Side-chain choices for a nanobody against a Gnk2-homologous domain

A protein surface made largely of loops poses a mixed chemical problem: aromatic rings, charged groups and exposed backbone lie close together, and a binder must cover the greasy parts without leaving polar groups stranded. The site considered here is such a surface, on a Gnk2-homologous domain-containing protein from Amygdaloideae.

Target sequence: MFYMWNVQEVDDPMPFNAKVKELLSGLSTKASSNPKFYATGELELSSSETLYALTQCTWDLSSSNCKKCLDNAISELPNCCDAKRGGRVVGGSCNFRYELYPIVDP

The binder is a 116-residue nanobody with this starting sequence: EVQLVESGGGLVQAGGSLGLSCSASGLTSSILAMGWYRQAPGKQREFVARINRDGDTMYADTVKGRFTISRDNAKNTVYLQMNSLKPEDTAVYYCSSGTRSQKEYWGQGTLVTVSS

The predicted pose of the binder on its target:
Amino acid sequence: MFYMWNVQEVDDPMPFNAKVKELLSGLSTKASSNPKFYATGELELSSSETLYALTQCTWDLSSSNCKKCLDNAISELPNCCDAKRGGRVVGGSCNFRYELYPIVDP
Amino acid sequence: EVQLVESGGGLVQAGGSLGLSCSASGLTSSILAMGWYRQAPGKQREFVARINRDGDTMYADTVKGRFTISRDNAKNTVYLQMNSLKPEDTAVYYCSSGTRSQKEYWGQGTLVTVSS
């Protein structure tokens, strides 16, 4: 697994990390049932900040294995991206990304 | 590069059956999954079915129980058996394939017309 992160941190890590996990976990389910194994979403954090994320699996996985791959990648958040304003975990068969700005070209 | 060629389209009566096939050529080792989409006149292209190299399948709800996708890995060919056909199944059926980078390849399509 490869990690990438924004070196900038949030001021209040506990609520932020929970929101990141919440959004990504929902997208894990959506991607695994989507015919393209891809999902994007957003979660409003405040009146001025929105969390944006995506999840993807390669097409050689079953739906259940896509879900497992993404959930395992999401479990790496404490090691990758604790309190970071952006992060990405890249595995061989799945990946996710989150940012505090829209992801236009994943 | 991957090239996809569909065959088997035609006219069939409602309640009838029809089989489609799609053969892949070129860089077929890069293909992770193959499948079918369809586009009815005036509508957006919609997902029908997909199968990966291990035989795992996915179907649109509108075709579950009526359509079956299968594959011959040695021939890089997928098949779509369509049973209990309805006029709503009338569409151009496109074969699709995808690679690890999620690049998609498409066939030219084959017309299926289901008459009442």

All structures and all changes in binding are computed predictions, unconfirmed by measurement. Residues are numbered sequentially along each chain, not by an antibody scheme. Each candidate carries one substitution and is compared with the parent, the best design so far.

1. Is the R100N candidate a better binder than its parent? Result: No, they are predicted to be on par. In the binder's CDR3, Arg100 only grazes the target's Thr58 and Asp60, and asparagine makes no lasting contact. There seems to be little to lose in this setting, and the starting design remains the parent.

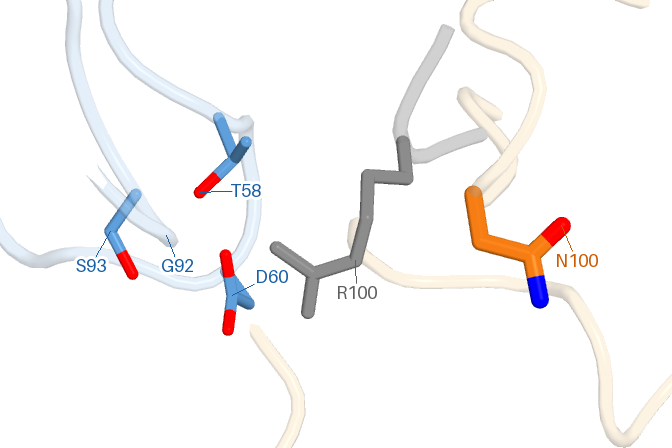
R100N is shown with the old side chain in gray, the new one in orange, and target Thr58, Asp60, Gly92 and Ser93 in blue. Only one of the repeated predictions is pictured each time, with dashes for its possible hydrogen bonds; the text goes by what most predictions agree on, which may be fewer bonds.

2. What consequence does D56K have for binding? Result: Predicted binding becomes much weaker. Asp56 in CDR2 rests against the target's Ser62, whereas the lysine version cannot be placed reliably on the target. Either the reversed charge or the longer side chain could be responsible. Asp56 stays.

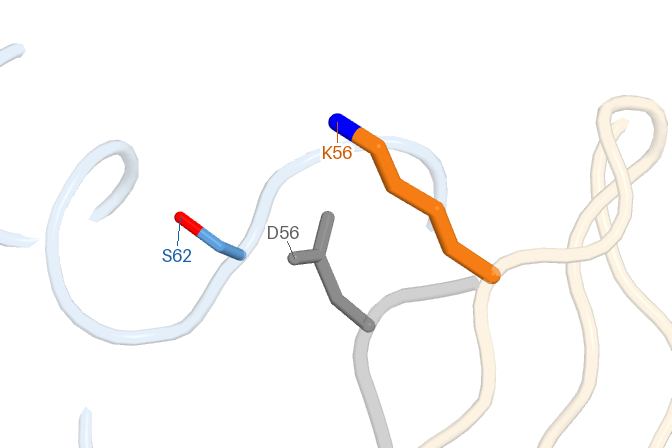
D56K is shown with target Ser62.

3. If the parent acquires G98S, which way would binding move? Result: Sharply downward, by prediction. Gly98 in CDR3 lightly brushes the target's Trp59, and with serine no dependable bound arrangement emerges. Glycine may be needed for its small size or for the backbone shapes it allows, and it is retained.

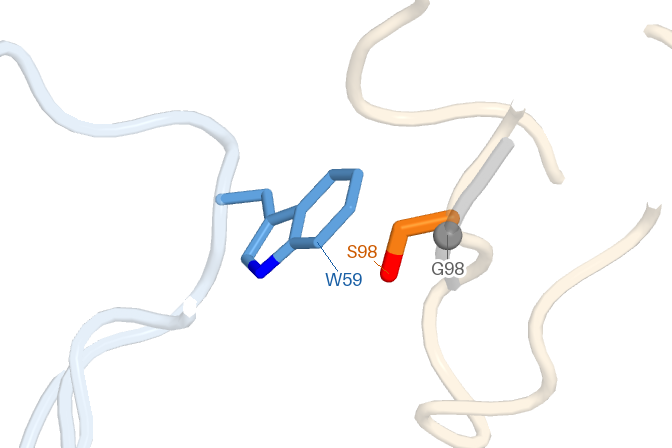
G98S is shown with target Trp59.

4. Is the D56Y candidate worse at binding than the parent? Result: Yes, it is predicted to be worse. Tyrosine lies against the target's Ser62 as aspartate does, but the binder's Arg50 loses contact with target Phe37. The bulky ring may disturb how CDR2 sits, and the substitution is dropped.

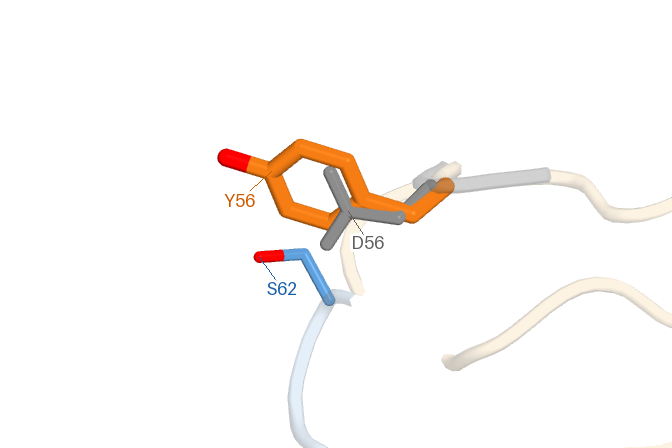
D56Y appears alongside target Ser62.

5. Does L32V make a better binder than the parent? Result: Yes, the prediction is better. Both side chains at this CDR1 position meet the target's Trp59 and Asp60. Elsewhere, binder Arg100 settles against target Thr58 and Asp60, and binder Gln102 gains a hydrogen bond to the backbone of target Lys36, although binder Asn52 loses its packing against Asp60. The shorter valine may let CDR3 approach more closely. This candidate becomes the parent.

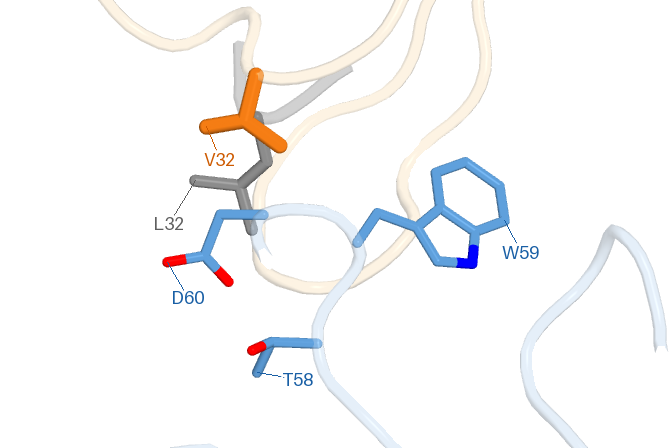
L32V is shown with target Thr58, Trp59 and Asp60.

6. What does E104Y do to binding? Result: Computed binding becomes weaker. Glu104 in CDR3 forms a salt bridge with the target's Lys36 and leans on its Trp59. Tyrosine keeps only the tryptophan contact, and binder Tyr37 also loses its hydrogen bond to Lys36. A new contact between binder Arg50 and Trp59 apparently cannot repay the loss of the lysine's polar partners. Glu104 stays.

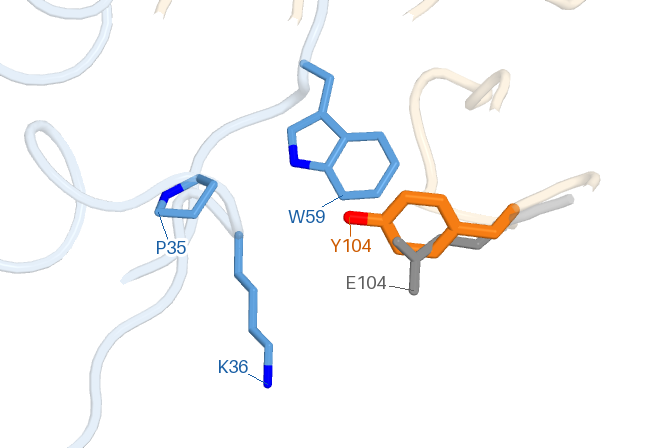
E104Y is shown with target Pro35, Lys36 and Trp59.

7. Where would binding go if the parent, now carrying Val32, acquired G98S? Result: Far downward, according to the prediction. Serine presses against the target's Trp59, which glycine only skims. More contact is therefore no guarantee of improvement, and here it may reflect crowding or come with a strained loop. The parent is unchanged.

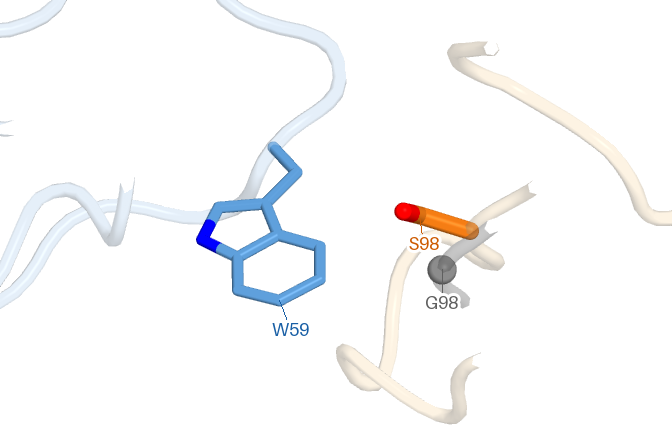
G98S appears alongside target Trp59.

8. Does the M58F candidate bind less well than the parent? Result: Yes, it is modelled as worse. Met58 in CDR2 lies across the target's Pro35 and Phe37. Phenylalanine keeps Pro35 but trades Phe37 for target Ser33 and Asn34. A flexible chain may fit this surface better than a rigid ring, though the contacts alone do not settle the cause. Met58 is kept.

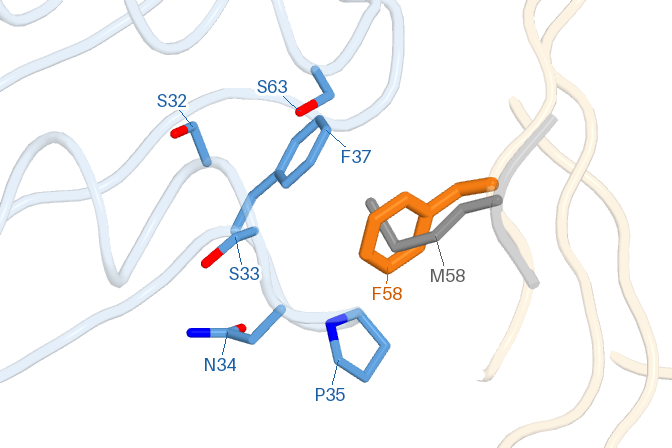
M58F is shown with target residues including Ser33, Asn34, Pro35 and Phe37.

9. Is the A33I version an improvement on the parent? Result: Yes, it is the better predicted binder. Ala33 in CDR1 hardly reaches the target's Trp59, while isoleucine rests against it, probably burying more of the hydrophobic ring. Binder Met58 also gains contact with target Ser33. The improvement comes even though binder Tyr37 and Gln102 lose their hydrogen bonds to target Lys36, with Tyr37 packing against it instead. A33I is carried forward.

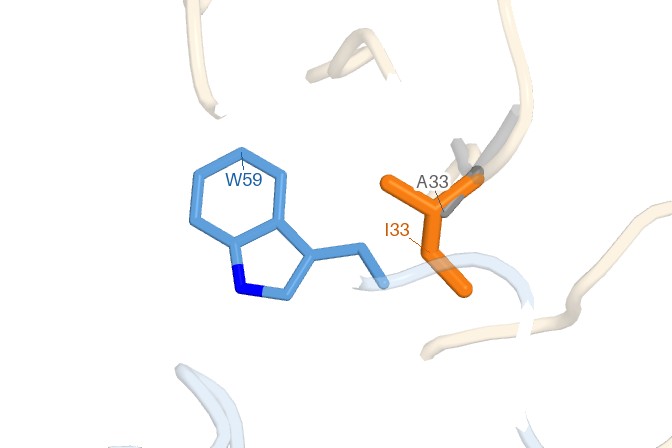
A33I is shown with target Trp59.

10. What effect does K103R have on binding? Result: Essentially none is predicted. Lysine and arginine at this CDR3 position both make only glancing contact with the target's Trp59. Exchanging one positive side chain for another at the edge of the interface seems to matter little, and the parent keeps Lys103.

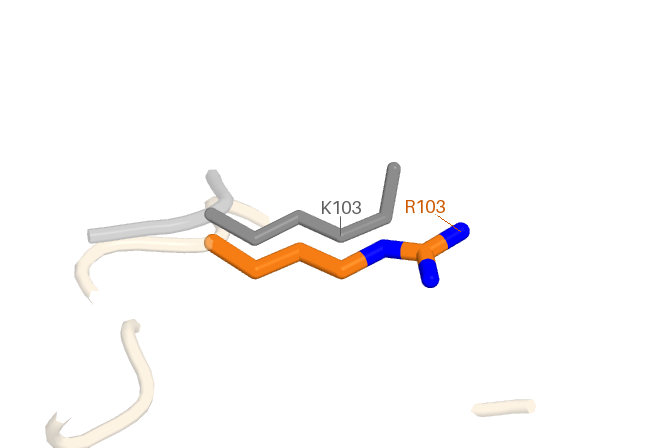
K103R is shown with no target residue near enough to be drawn.

11. Should the parent acquire R50K, in which direction would binding move? Result: Upward, by prediction. Arg50 in CDR2 hydrogen-bonds to the backbones of target Pro35 and Trp59 and lies against Pro35 and Phe37. Lysine keeps all of this except the bond to Trp59. The contacts do not explain the gain, although a slimmer charged tip may fit more easily. This candidate becomes the parent.

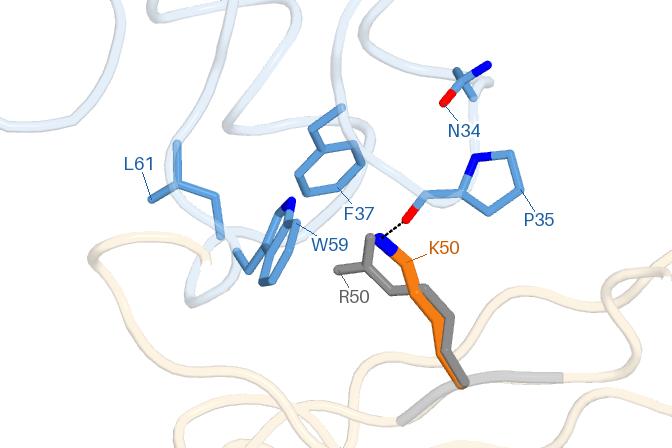
R50K is shown with target Asn34, Pro35, Phe37, Trp59 and Leu61.

12. Is the G98D candidate a poorer binder than the parent? Result: Yes, it is predicted to be far poorer. Glycine sits just within reach of the target's Trp59, but the aspartate version has no trustworthy placement. As with serine, added bulk or lost backbone freedom is a plausible cause, and charge may add to the cost. Gly98 remains.

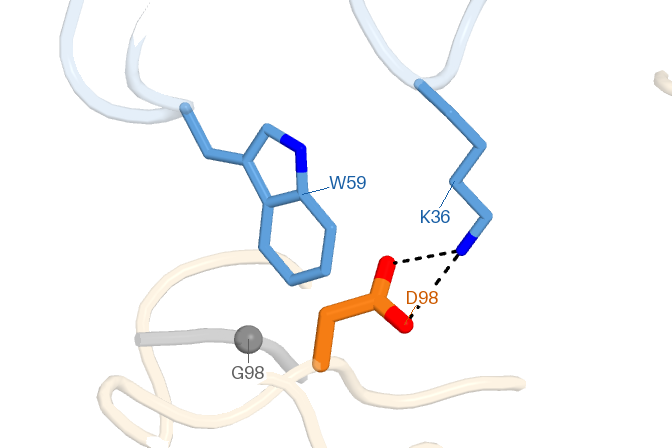
G98D is shown with target Lys36 and Trp59.

13. Does the Q102G candidate bind better than the parent? Result: No, their computed binding is comparable. Gln102 in CDR3 lies against the target's Trp59 in this parent, and glycine leaves only a faint contact. That packing appears to contribute little, or its loss is offset by a freer loop. The parent keeps Gln102.

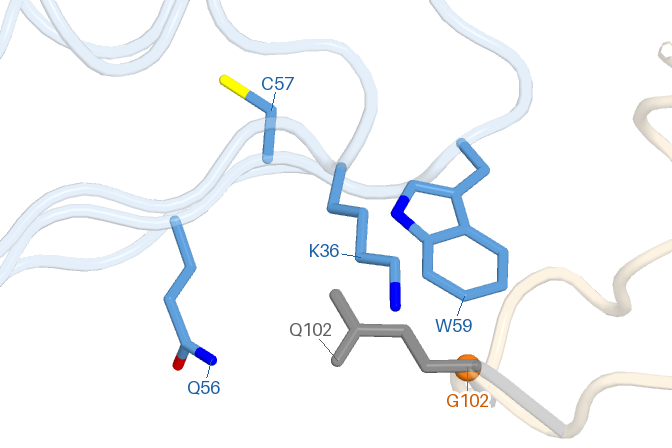
Q102G is shown with target Lys36, Gln56, Cys57 and Trp59.

14. How does D56H affect binding? Result: Modelled binding becomes much weaker. Histidine meets the target's Ser62 just as aspartate does, so the contacts offer no explanation. Together with lysine and tyrosine, it suggests that this CDR2 position prefers a small side chain, a negative charge, or both. The substitution is dropped.

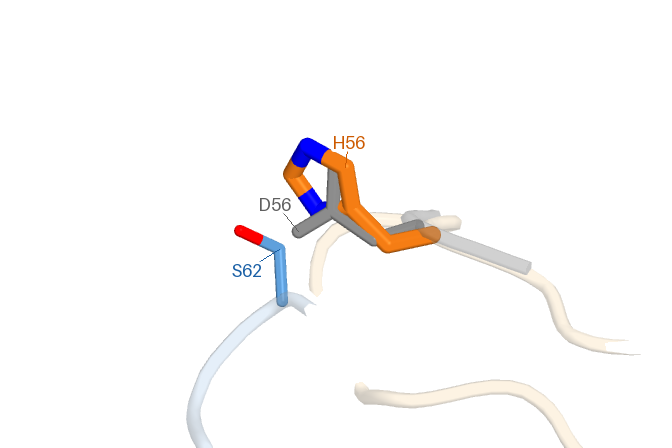
D56H is shown with target Ser62.

15. If D56Y is made in the current parent, which way would binding shift? Result: A steep fall is expected. Contact with the target's Ser62 again survives, so it does not account for the loss. The substitutions adopted since candidate 4 have not made an aromatic ring acceptable here, and Asp56 stays.

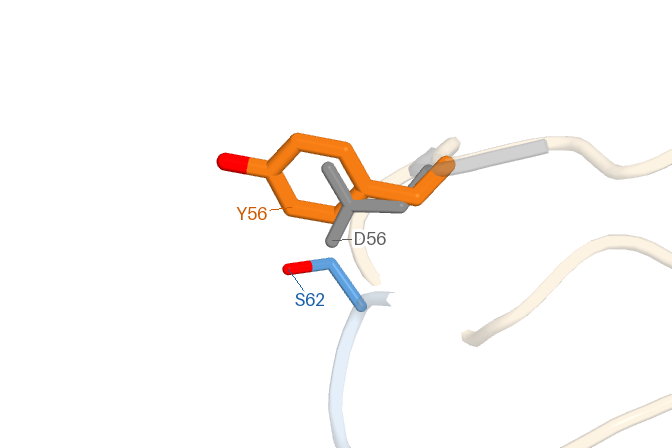
D56Y is drawn beside target Ser62.

16. Is G98Q worse for binding than the parent's glycine? Result: Yes, far worse in the prediction. The light contact with target Trp59 gives way to a complex that cannot be modelled with confidence. Glutamine is neutral, like serine, so charge is unlikely to be the shared problem at this position. Gly98 is retained.

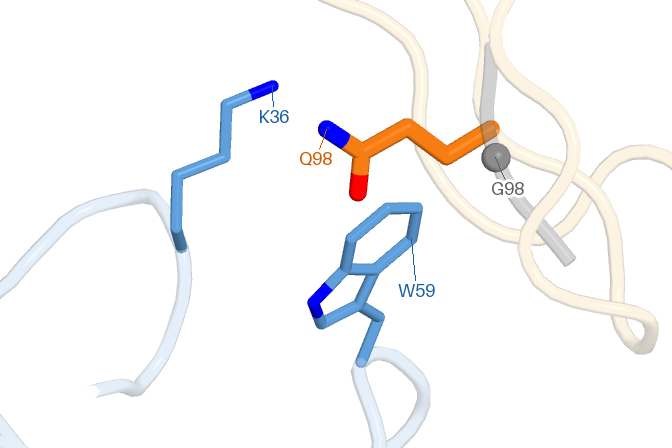
G98Q is shown with target Lys36 and Trp59.

17. Is the N52V candidate a better binder than the parent? Result: No, it is predicted to be much poorer. Asn52 in CDR2 hydrogen-bonds to the backbone of target Asp60. Valine's side chain cannot do so and merely skims target Trp59, Asp60 and Leu61, while binder Lys50 loses contact with target Phe37. The hydrogen bond probably helps hold CDR2 in place. Asn52 stays.

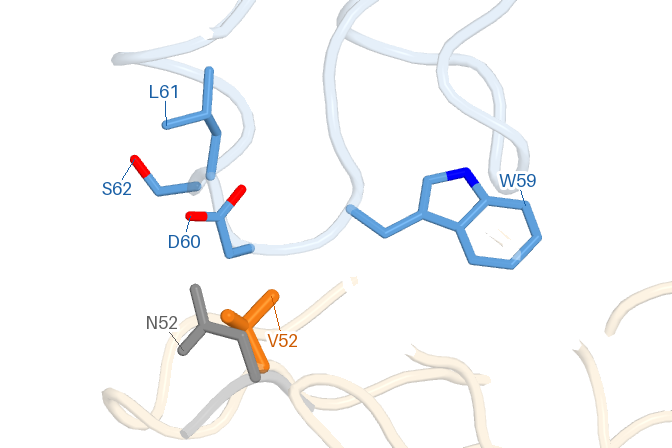
N52V is shown with target Trp59, Asp60, Leu61 and Ser62.

The best design overall is candidate 11, which combines L32V, A33I and R50K. It is predicted to bind far better than the starting nanobody, and its interface is modelled with confidence.

Final sequence: EVQLVESGGGLVQAGGSLGLSCSASGLTSSIVIMGWYRQAPGKQREFVAKINRDGDTMYADTVKGRFTISRDNAKNTVYLQMNSLKPEDTAVYYCSSGTRSQKEYWGQGTLVTVSS

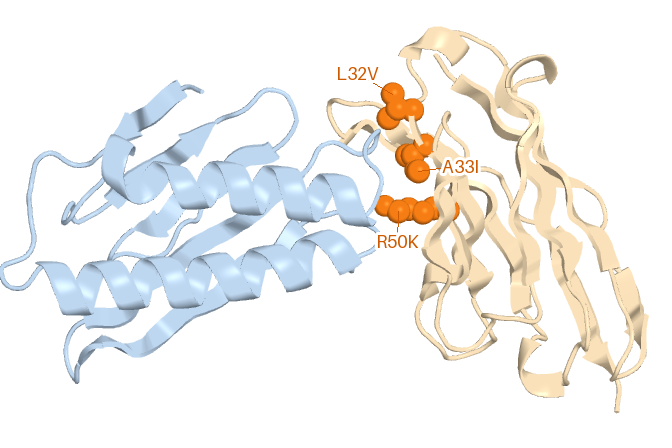
The whole final complex is shown with the target in pale blue, the binder in pale orange, and the side chains changed by L32V, A33I and R50K as orange spheres.

Against this target, the predictions favor well-fitted hydrophobic cover for its Trp59, supplied by a compact valine at binder position 32 and a larger isoleucine at 33. Nearby, they favor glycine at 98, where serine, aspartate and glutamine all carry large penalties.

In CDR2, they favor Lys50 and Asn52 as hydrogen-bond partners for the backbones of target Pro35 and Asp60, respectively. They also favor a short, acidic Asp56 beside target Ser62 and a flexible Met58 over target Pro35, which the binder's framework Phe47 contacts too. The target's Lys36 is best met by an acidic Glu104, with binder Tyr37 alongside.

Binder positions 102 and 103 tolerate the substitutions tried. So does position 100 in the starting design, but in the final one Arg100 forms a salt bridge with target Asp60 and hydrogen bonds to target Gly92 and Ser93, so that tolerance may not carry over. The predictions argue against adding a side chain at 98, placing lysine or an aromatic ring at 56, introducing rings at 58 or 104, and removing the hydrogen-bonding group at 52.